User: The target is a hypothetical protein from Thiomonas delicata.

Target sequence: MNPRRVHKLMLDHFVEPPLTLDWAIVADGQGLRGSRLADGLRRHFGQDSLVIEVSRKEGAMLPTEDAMAYIEKHVLRGSIKIANRAFTAFYMVASNGVAGGWTMPGNHAAASSADGTAQGMLEAD

Starting minibinder: MSEEELRKLGFKVAEAVVEVAEEEPGEFKKMVGYLVMGSKNLRKLAYEKLKDAVEKGDKEEVKKLLKELLKAVEEVESQ

Predicted structure:
Amino acid sequence: MNPRRVHKLMLDHFVEPPLTLDWAIVADGQGLRGSRLADGLRRHFGQDSLVIEVSRKEGAMLPTEDAMAYIEKHVLRGSIKIANRAFTAFYMVASNGVAGGWTMPGNHAAASSADGTAQGMLEAD
Amino acid sequence: MSEEELRKLGFKVAEAVVEVAEEEPGEFKKMVGYLVMGSKNLRKLAYEKLKDAVEKGDKEEVKKLLKELLKAVEEVESQ
């Protein structure tokens, strides 16, 4: 996926984090702590493909297993926004070594817009 | 200040602010959020203002400066 498409998807569907998110340290004096960040992404997204925005001109869609290297390469440019394809789970990694994830399961409009016909109204069972 | 020095300062400041927010949640958590989502200029201002207090480990001065920064940021946001 090209960076302009990634940027458009993020403009349309990215849900801002709560200001009071429980941000965590994922860096040390050497830089990003790759294992902590990788574990956090895997726990938050599982095996999903991730939409990753670095800037208006830099972004990709990558499997979670490849995302860590991409994030580490680009994090110095600024905060990196991450979402699953359905735009129901989100993550942010800041250049200052702080990161966190949140969810928006009720982001039905984004799922409908992105995928077309699914109603997505499955009940709690 | 070089880009590398600013980046290292950013790590130190972020760690100190997260630590303060974990001890006294509430408004200090907001400042962590502003350091993540805010502009480069906001982050640079915050890092420069907090540098000496963070390097000295003066948590009380860090809290004081964070309250001043948070007040200033929210005044701009309320316009």

Expert: All structures and outcomes here are computational predictions, judged at the binding interface rather than measured.

User: The binder's V32 touches target W23, and its V36 meets target W23, M92, A94 and V98. What does V32D+V36L do?

Expert: The mutant is a far poorer predicted binder, with no reliable placement on the target. Burying aspartate against tryptophan is probably costly, though the larger leucine may also crowd the site.

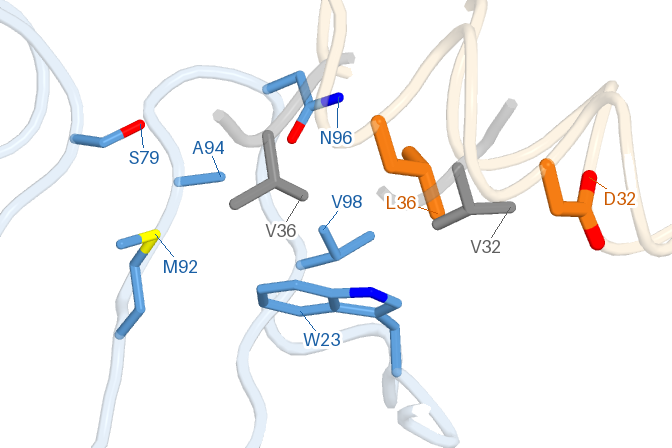
V32D and V36L (old side chains gray, new orange) near target W23, M92, A94 and V98 (blue). Only one of the repeated predictions is pictured each time, with dashes for its possible hydrogen bonds; the description keeps to bonds found in a majority of the models.

User: Binder A14 sits against target N96, and Y34 against target L19. How about A14L+Y34L?

Expert: It ranks lower than the start, and its pose is uncertain. Leucine may be too bulky beside N96, but either mutation could be responsible.

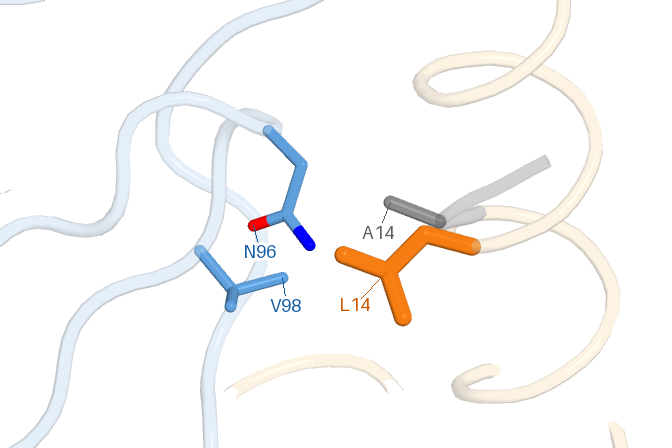
A14L with target N96 and V98.

User: And Y34F+M37D? Y34 and M37 both touch target L19, and M37 also reaches P17.

Expert: Predicted binding is about unchanged, so the start stays. F34 makes no consistent contact, and D37 lies near the like-charged target E16. Both look unfavorable, so the contacts don't explain the tie.

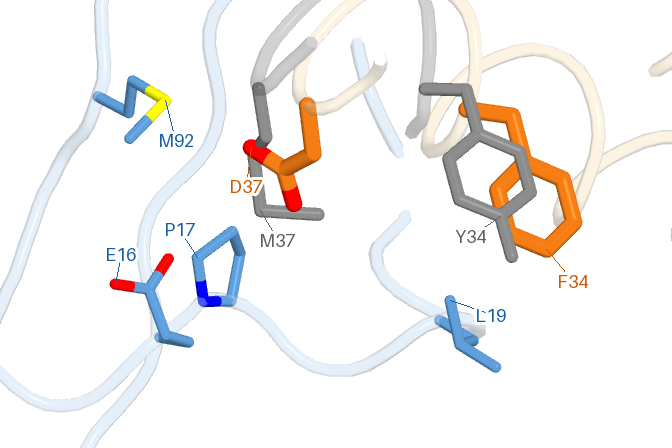
Y34F and M37D near target E16, P17 and L19.

User: F11 covers target A27, G31, N96 and G97, while A14 meets N96. What about F11L+A14L?

Expert: This ranks lower, with no dependable pose. Leucine may cover the glycine-rich patch less well than a flat ring, although A14L is again a suspect.

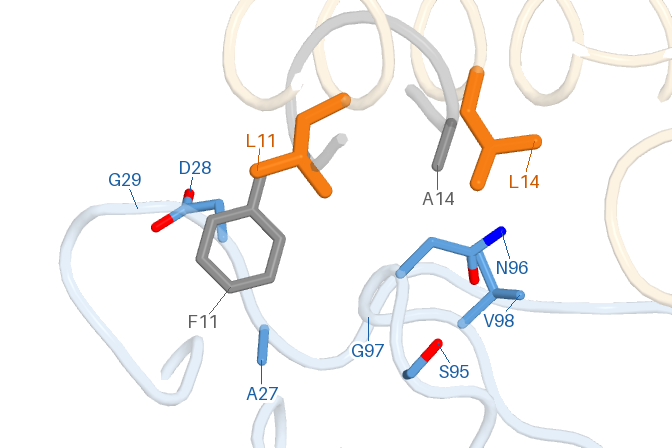
F11L and A14L near target A27, N96 and G97.

User: V18 touches target I25, and G33 only grazes target L19 and W23. What happens with V18L+G33A?

Expert: The pair is predicted to strengthen binding and becomes the best design so far. L18 reaches target W23 and V98 as well as I25, and A33 rests on L19. Added hydrophobic contact, plus alanine's preference for helices, probably outweighs losing M37's contact with L19 and Y47's hydrogen bond to target N96.

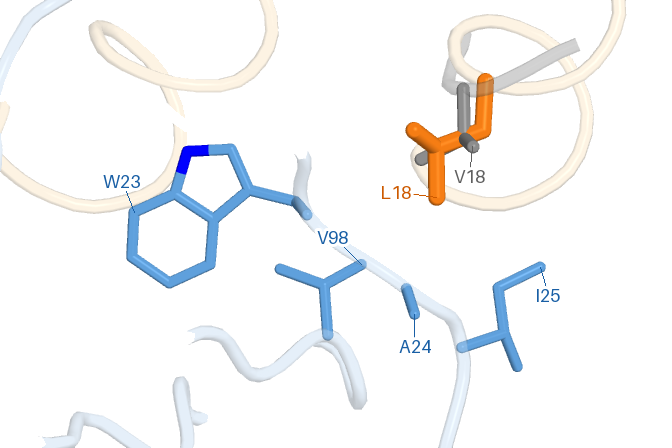
V18L with target W23, I25 and V98.

User: F11 now spans target A27, D28, G29, L76, N96 and G97, L18 has those three hydrophobic partners, and L35 brushes N96. How does F11K+L18V+L35D fare?

Expert: It ranks far lower and finds no convincing fit. Two hydrophobic side chains become charged and a third shrinks, which plausibly strips away much of the packing.

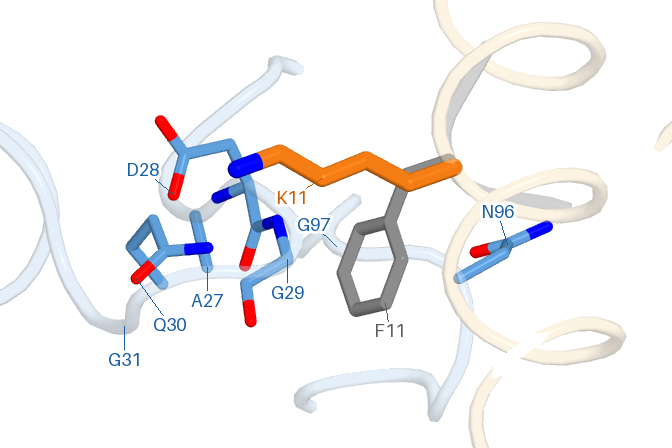
F11K near target A27, G29 and N96, overlaid on the earlier design's pose.

User: What about L18A+V36A? L18 contacts target W23, I25 and V98, and V36 contacts W23 and A94.

Expert: The mutant is a poorer predicted binder whose position is unresolved. Two alanines probably leave gaps around W23.

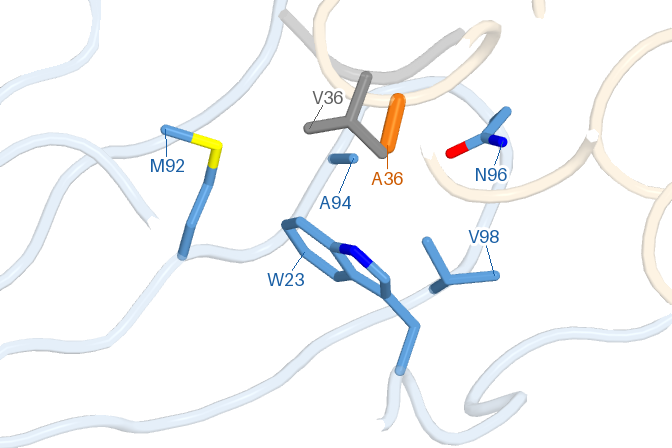
V36A with target W23, M92 and A94.

User: E15 lies against target I25, and V32 against W23. What does E15Q+V32F do?

Expert: It is predicted to weaken binding. Q15 keeps I25, F32 adds target V98, and binder K29 gains a hydrogen bond to the backbone of target T20. However, V36 loses A94, so the large ring may displace its helix.

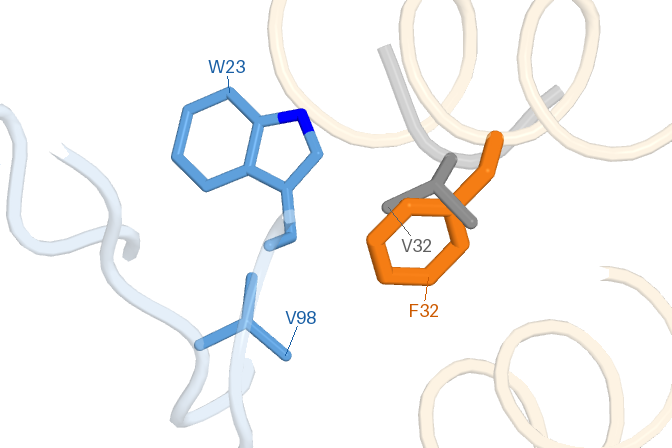
V32F with target W23 and V98.

User: G10 skims target N96, F11 covers its broad patch, and E15 touches I25. How about G10H+F11Y+E15M?

Expert: That ranks lower. H10 meets N96, M15 keeps I25, binder R7 gains target L76, and Y47 recovers its hydrogen bond. But Y11 holds only A27, D28 and G29, giving up L76, N96 and G97, and that may be the greater loss.

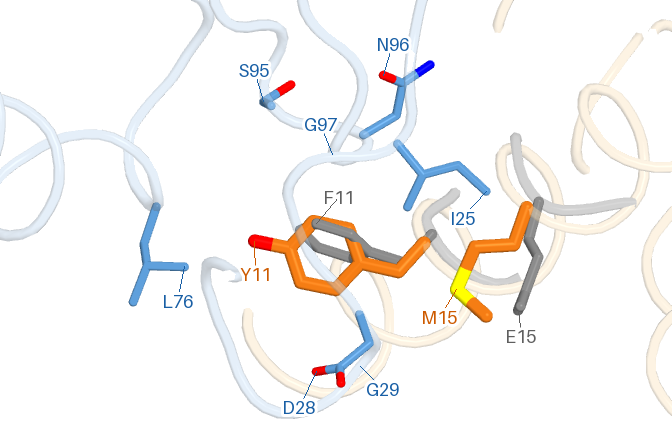
F11Y and E15M near target I25, D28, G29 and N96.

User: And G10Y+E15P+K30H? G10 and K30 have only glancing contact with target N96 and L19, respectively, while E15 rests on I25.

Expert: It is a much poorer predicted binder, without a trustworthy pose. Proline likely disrupts the first helix, and tyrosine may not fit where glycine was.

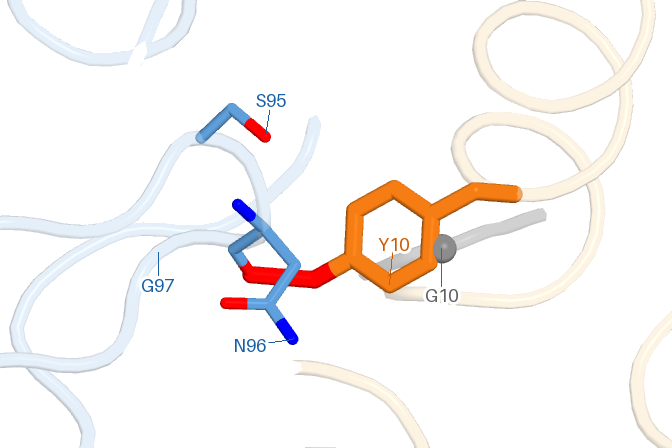
G10Y with target S95, N96 and G97.

User: What about F11K+E15F, replacing the ring over target A27 and G97 and the glutamate on I25?

Expert: This is predicted to weaken binding greatly, and no clear arrangement emerges. Lysine probably cannot replace the ring's flat, nonpolar surface, though F15 may contribute.

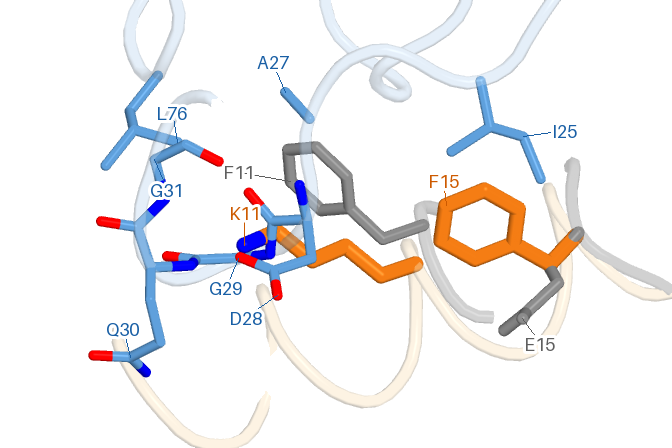
F11K and E15F near target I25, A27 and G29, overlaid on the earlier design's pose.

User: V32 touches target W23, while binder A46 and V76 have no regular target partner. What does V32L+A46V+V76A do?

Expert: It ranks far higher and is now the best design so far. L32 stays on W23, M37 gains target E16, and Y47 again hydrogen-bonds to N96. Leucine may fit the tryptophan better. V46 and A76 remain away from the target but could help through the fold, so the credit can't be assigned.

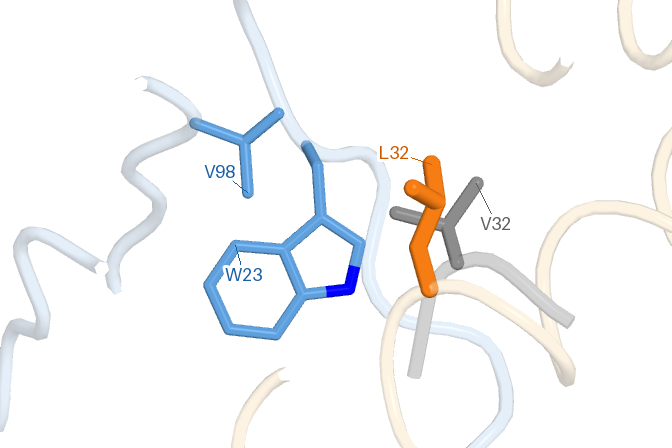
V32L with target W23 and V98.

User: L32 meets target W23, Y34 meets L19, and L35 grazes N96. How about L32K+Y34F+L35I?

Expert: The mutant ranks far lower and cannot be placed reliably. As with aspartate earlier, a charge at 32 probably suits this hydrophobic spot badly.

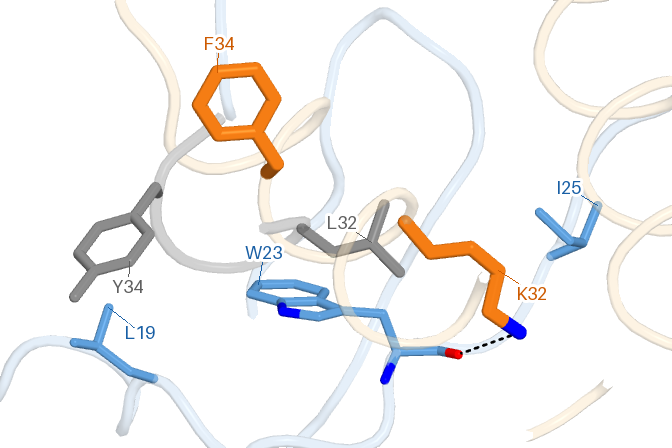
L32K and Y34F near target L19, W23 and I25.

User: R7 brushes target L76 and S95, F11 covers the patch around G97, and L32 touches W23. And R7K+F11K+L32V?

Expert: It is a far poorer predicted binder with an uncertain pose. Every mutant containing F11K has dropped sharply, though undoing V32L may also hurt here.

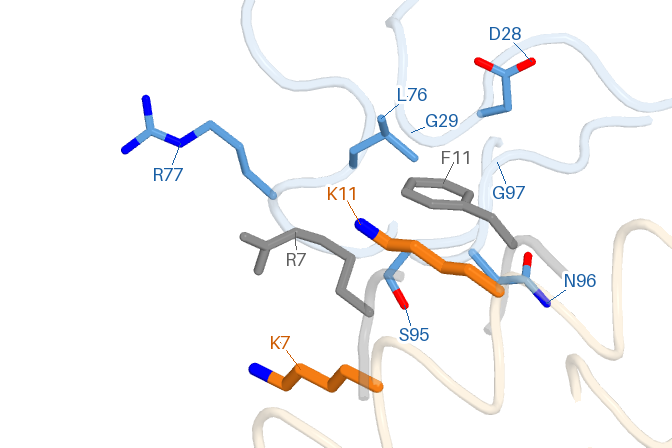
R7K and F11K near target G29, L76 and N96.

User: A33 rests on target L19, and Y47 hydrogen-bonds to N96. What happens with A33M+Y47G?

Expert: It ranks much lower. M33 reaches target P17 and W23 alongside L19, but Y34 loses L19 and G47 holds no contact. Methionine may wedge the surfaces apart, while glycine removes the hydrogen bond and could loosen the third helix.

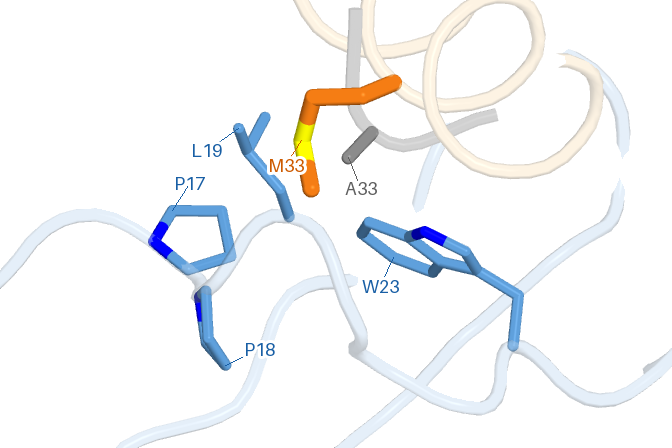
A33M with target P17, L19 and W23.

User: K29 forms a salt bridge with target D22, and N41 has no lasting target contact. What about K29I+N41R?

Expert: This is a better predicted binder and takes over as the best design so far. I29 lies against target T20 and W23, K30 gains L19, and R41 still has no partner. Hydrophobic contact may be worth more than an exposed salt bridge, though K29I isn't tested alone.

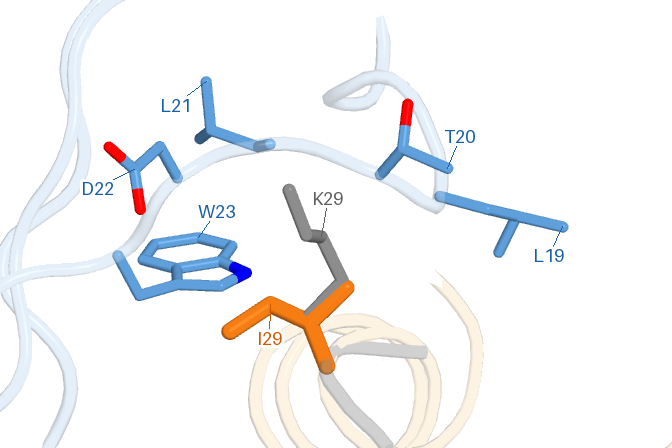
K29I with target T20, D22 and W23.

User: K30 and A33 both touch target L19. How does K30L+A33R fare?

Expert: It ranks far lower, with no credible pose. A long, charged arginine probably doesn't fit alanine's small space.

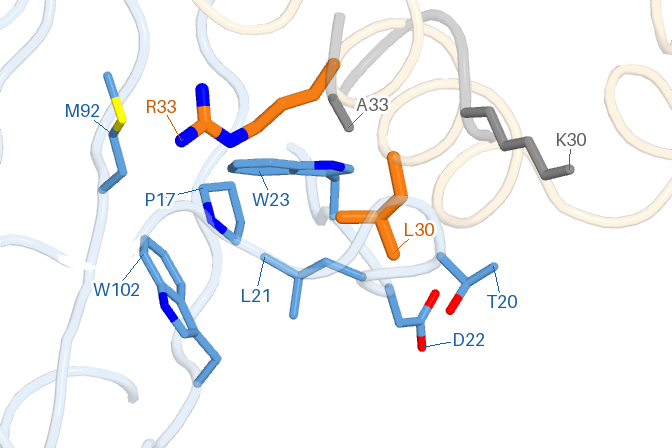
K30L and A33R near target P17, T20 and W23, overlaid on the earlier design's pose.

User: A14 sits against target N96, which Y47 now only brushes. What does A14N+Y47S do?

Expert: It is predicted to weaken binding sharply, leaving the placement in doubt. Asparagine may crowd N96, and serine may remove support that tyrosine gives the fold.

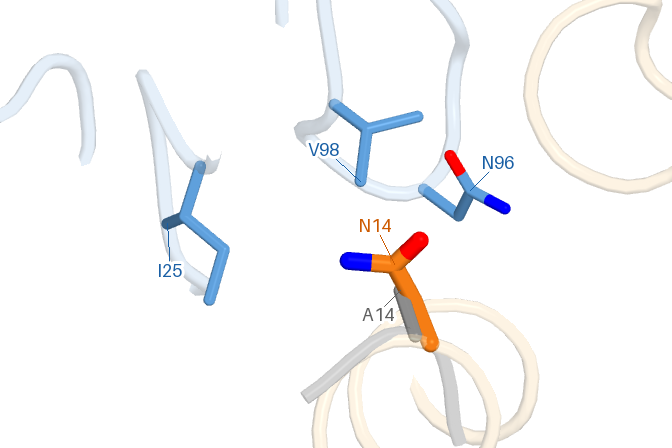
A14N near target N96 and V98, overlaid on the earlier design's pose.

User: L18 touches target I25, and A33 touches L19. How about L18I+A33V?

Expert: The mutant ranks far lower and lacks a settled pose. Both new side chains branch next to the backbone, which may suit these close-fitting helical positions poorly.

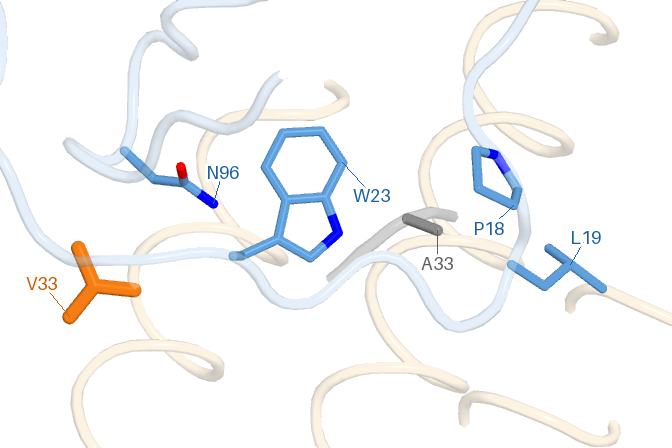
A33V near target L19 and W23, overlaid on the earlier design's pose.

User: Which design is best overall?

Expert: The one carrying V18L+K29I+V32L+G33A+N41R+A46V+V76A. It is a far better predicted binder than the start, with a confidently modelled interface.

Final sequence: MSEEELRKLGFKVAEAVLEVAEEEPGEFIKMLAYLVMGSKRLRKLVYEKLKDAVEKGDKEEVKKLLKELLKAVEEAESQ

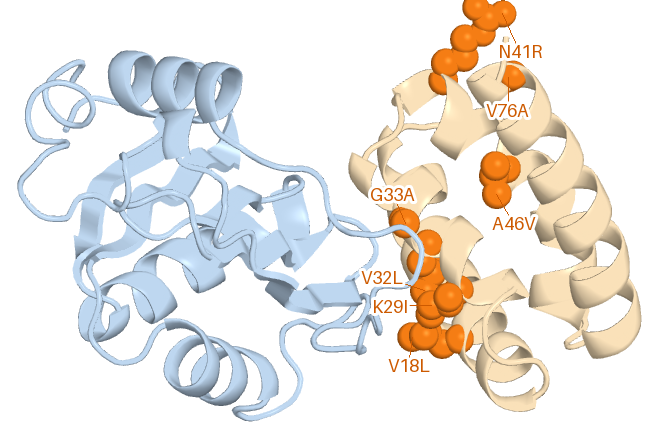
The final complex, with the target pale blue, the binder pale orange and changed side chains as orange spheres.

User: What does this target want from a binder?

Expert: The predictions favor a mostly hydrophobic face across two helices, although mutations came in groups, so individual preferences are inferred.

On the binder's first helix, they favor phenylalanine at 11 over target A27, D28, G29, L76, N96 and G97, a small alanine at 14 against N96, and leucine at 18 on I25. E15 also touches I25 and forms a salt bridge with target R33.

On the second, they favor medium-sized aliphatic side chains, I29, L32 and V36, around target W23, with V36 also reaching M92 and A94. Binder K30, A33 and Y34 meet target L19, and M37 meets E16, P17 and M92, though 34 and 37 seem more tolerant.

The predictions argue against charge at 11 or 32, anything larger than alanine at 14 or 33, proline within the first helix, shrinking 18 and 36 together, and replacing Y47 with a small residue.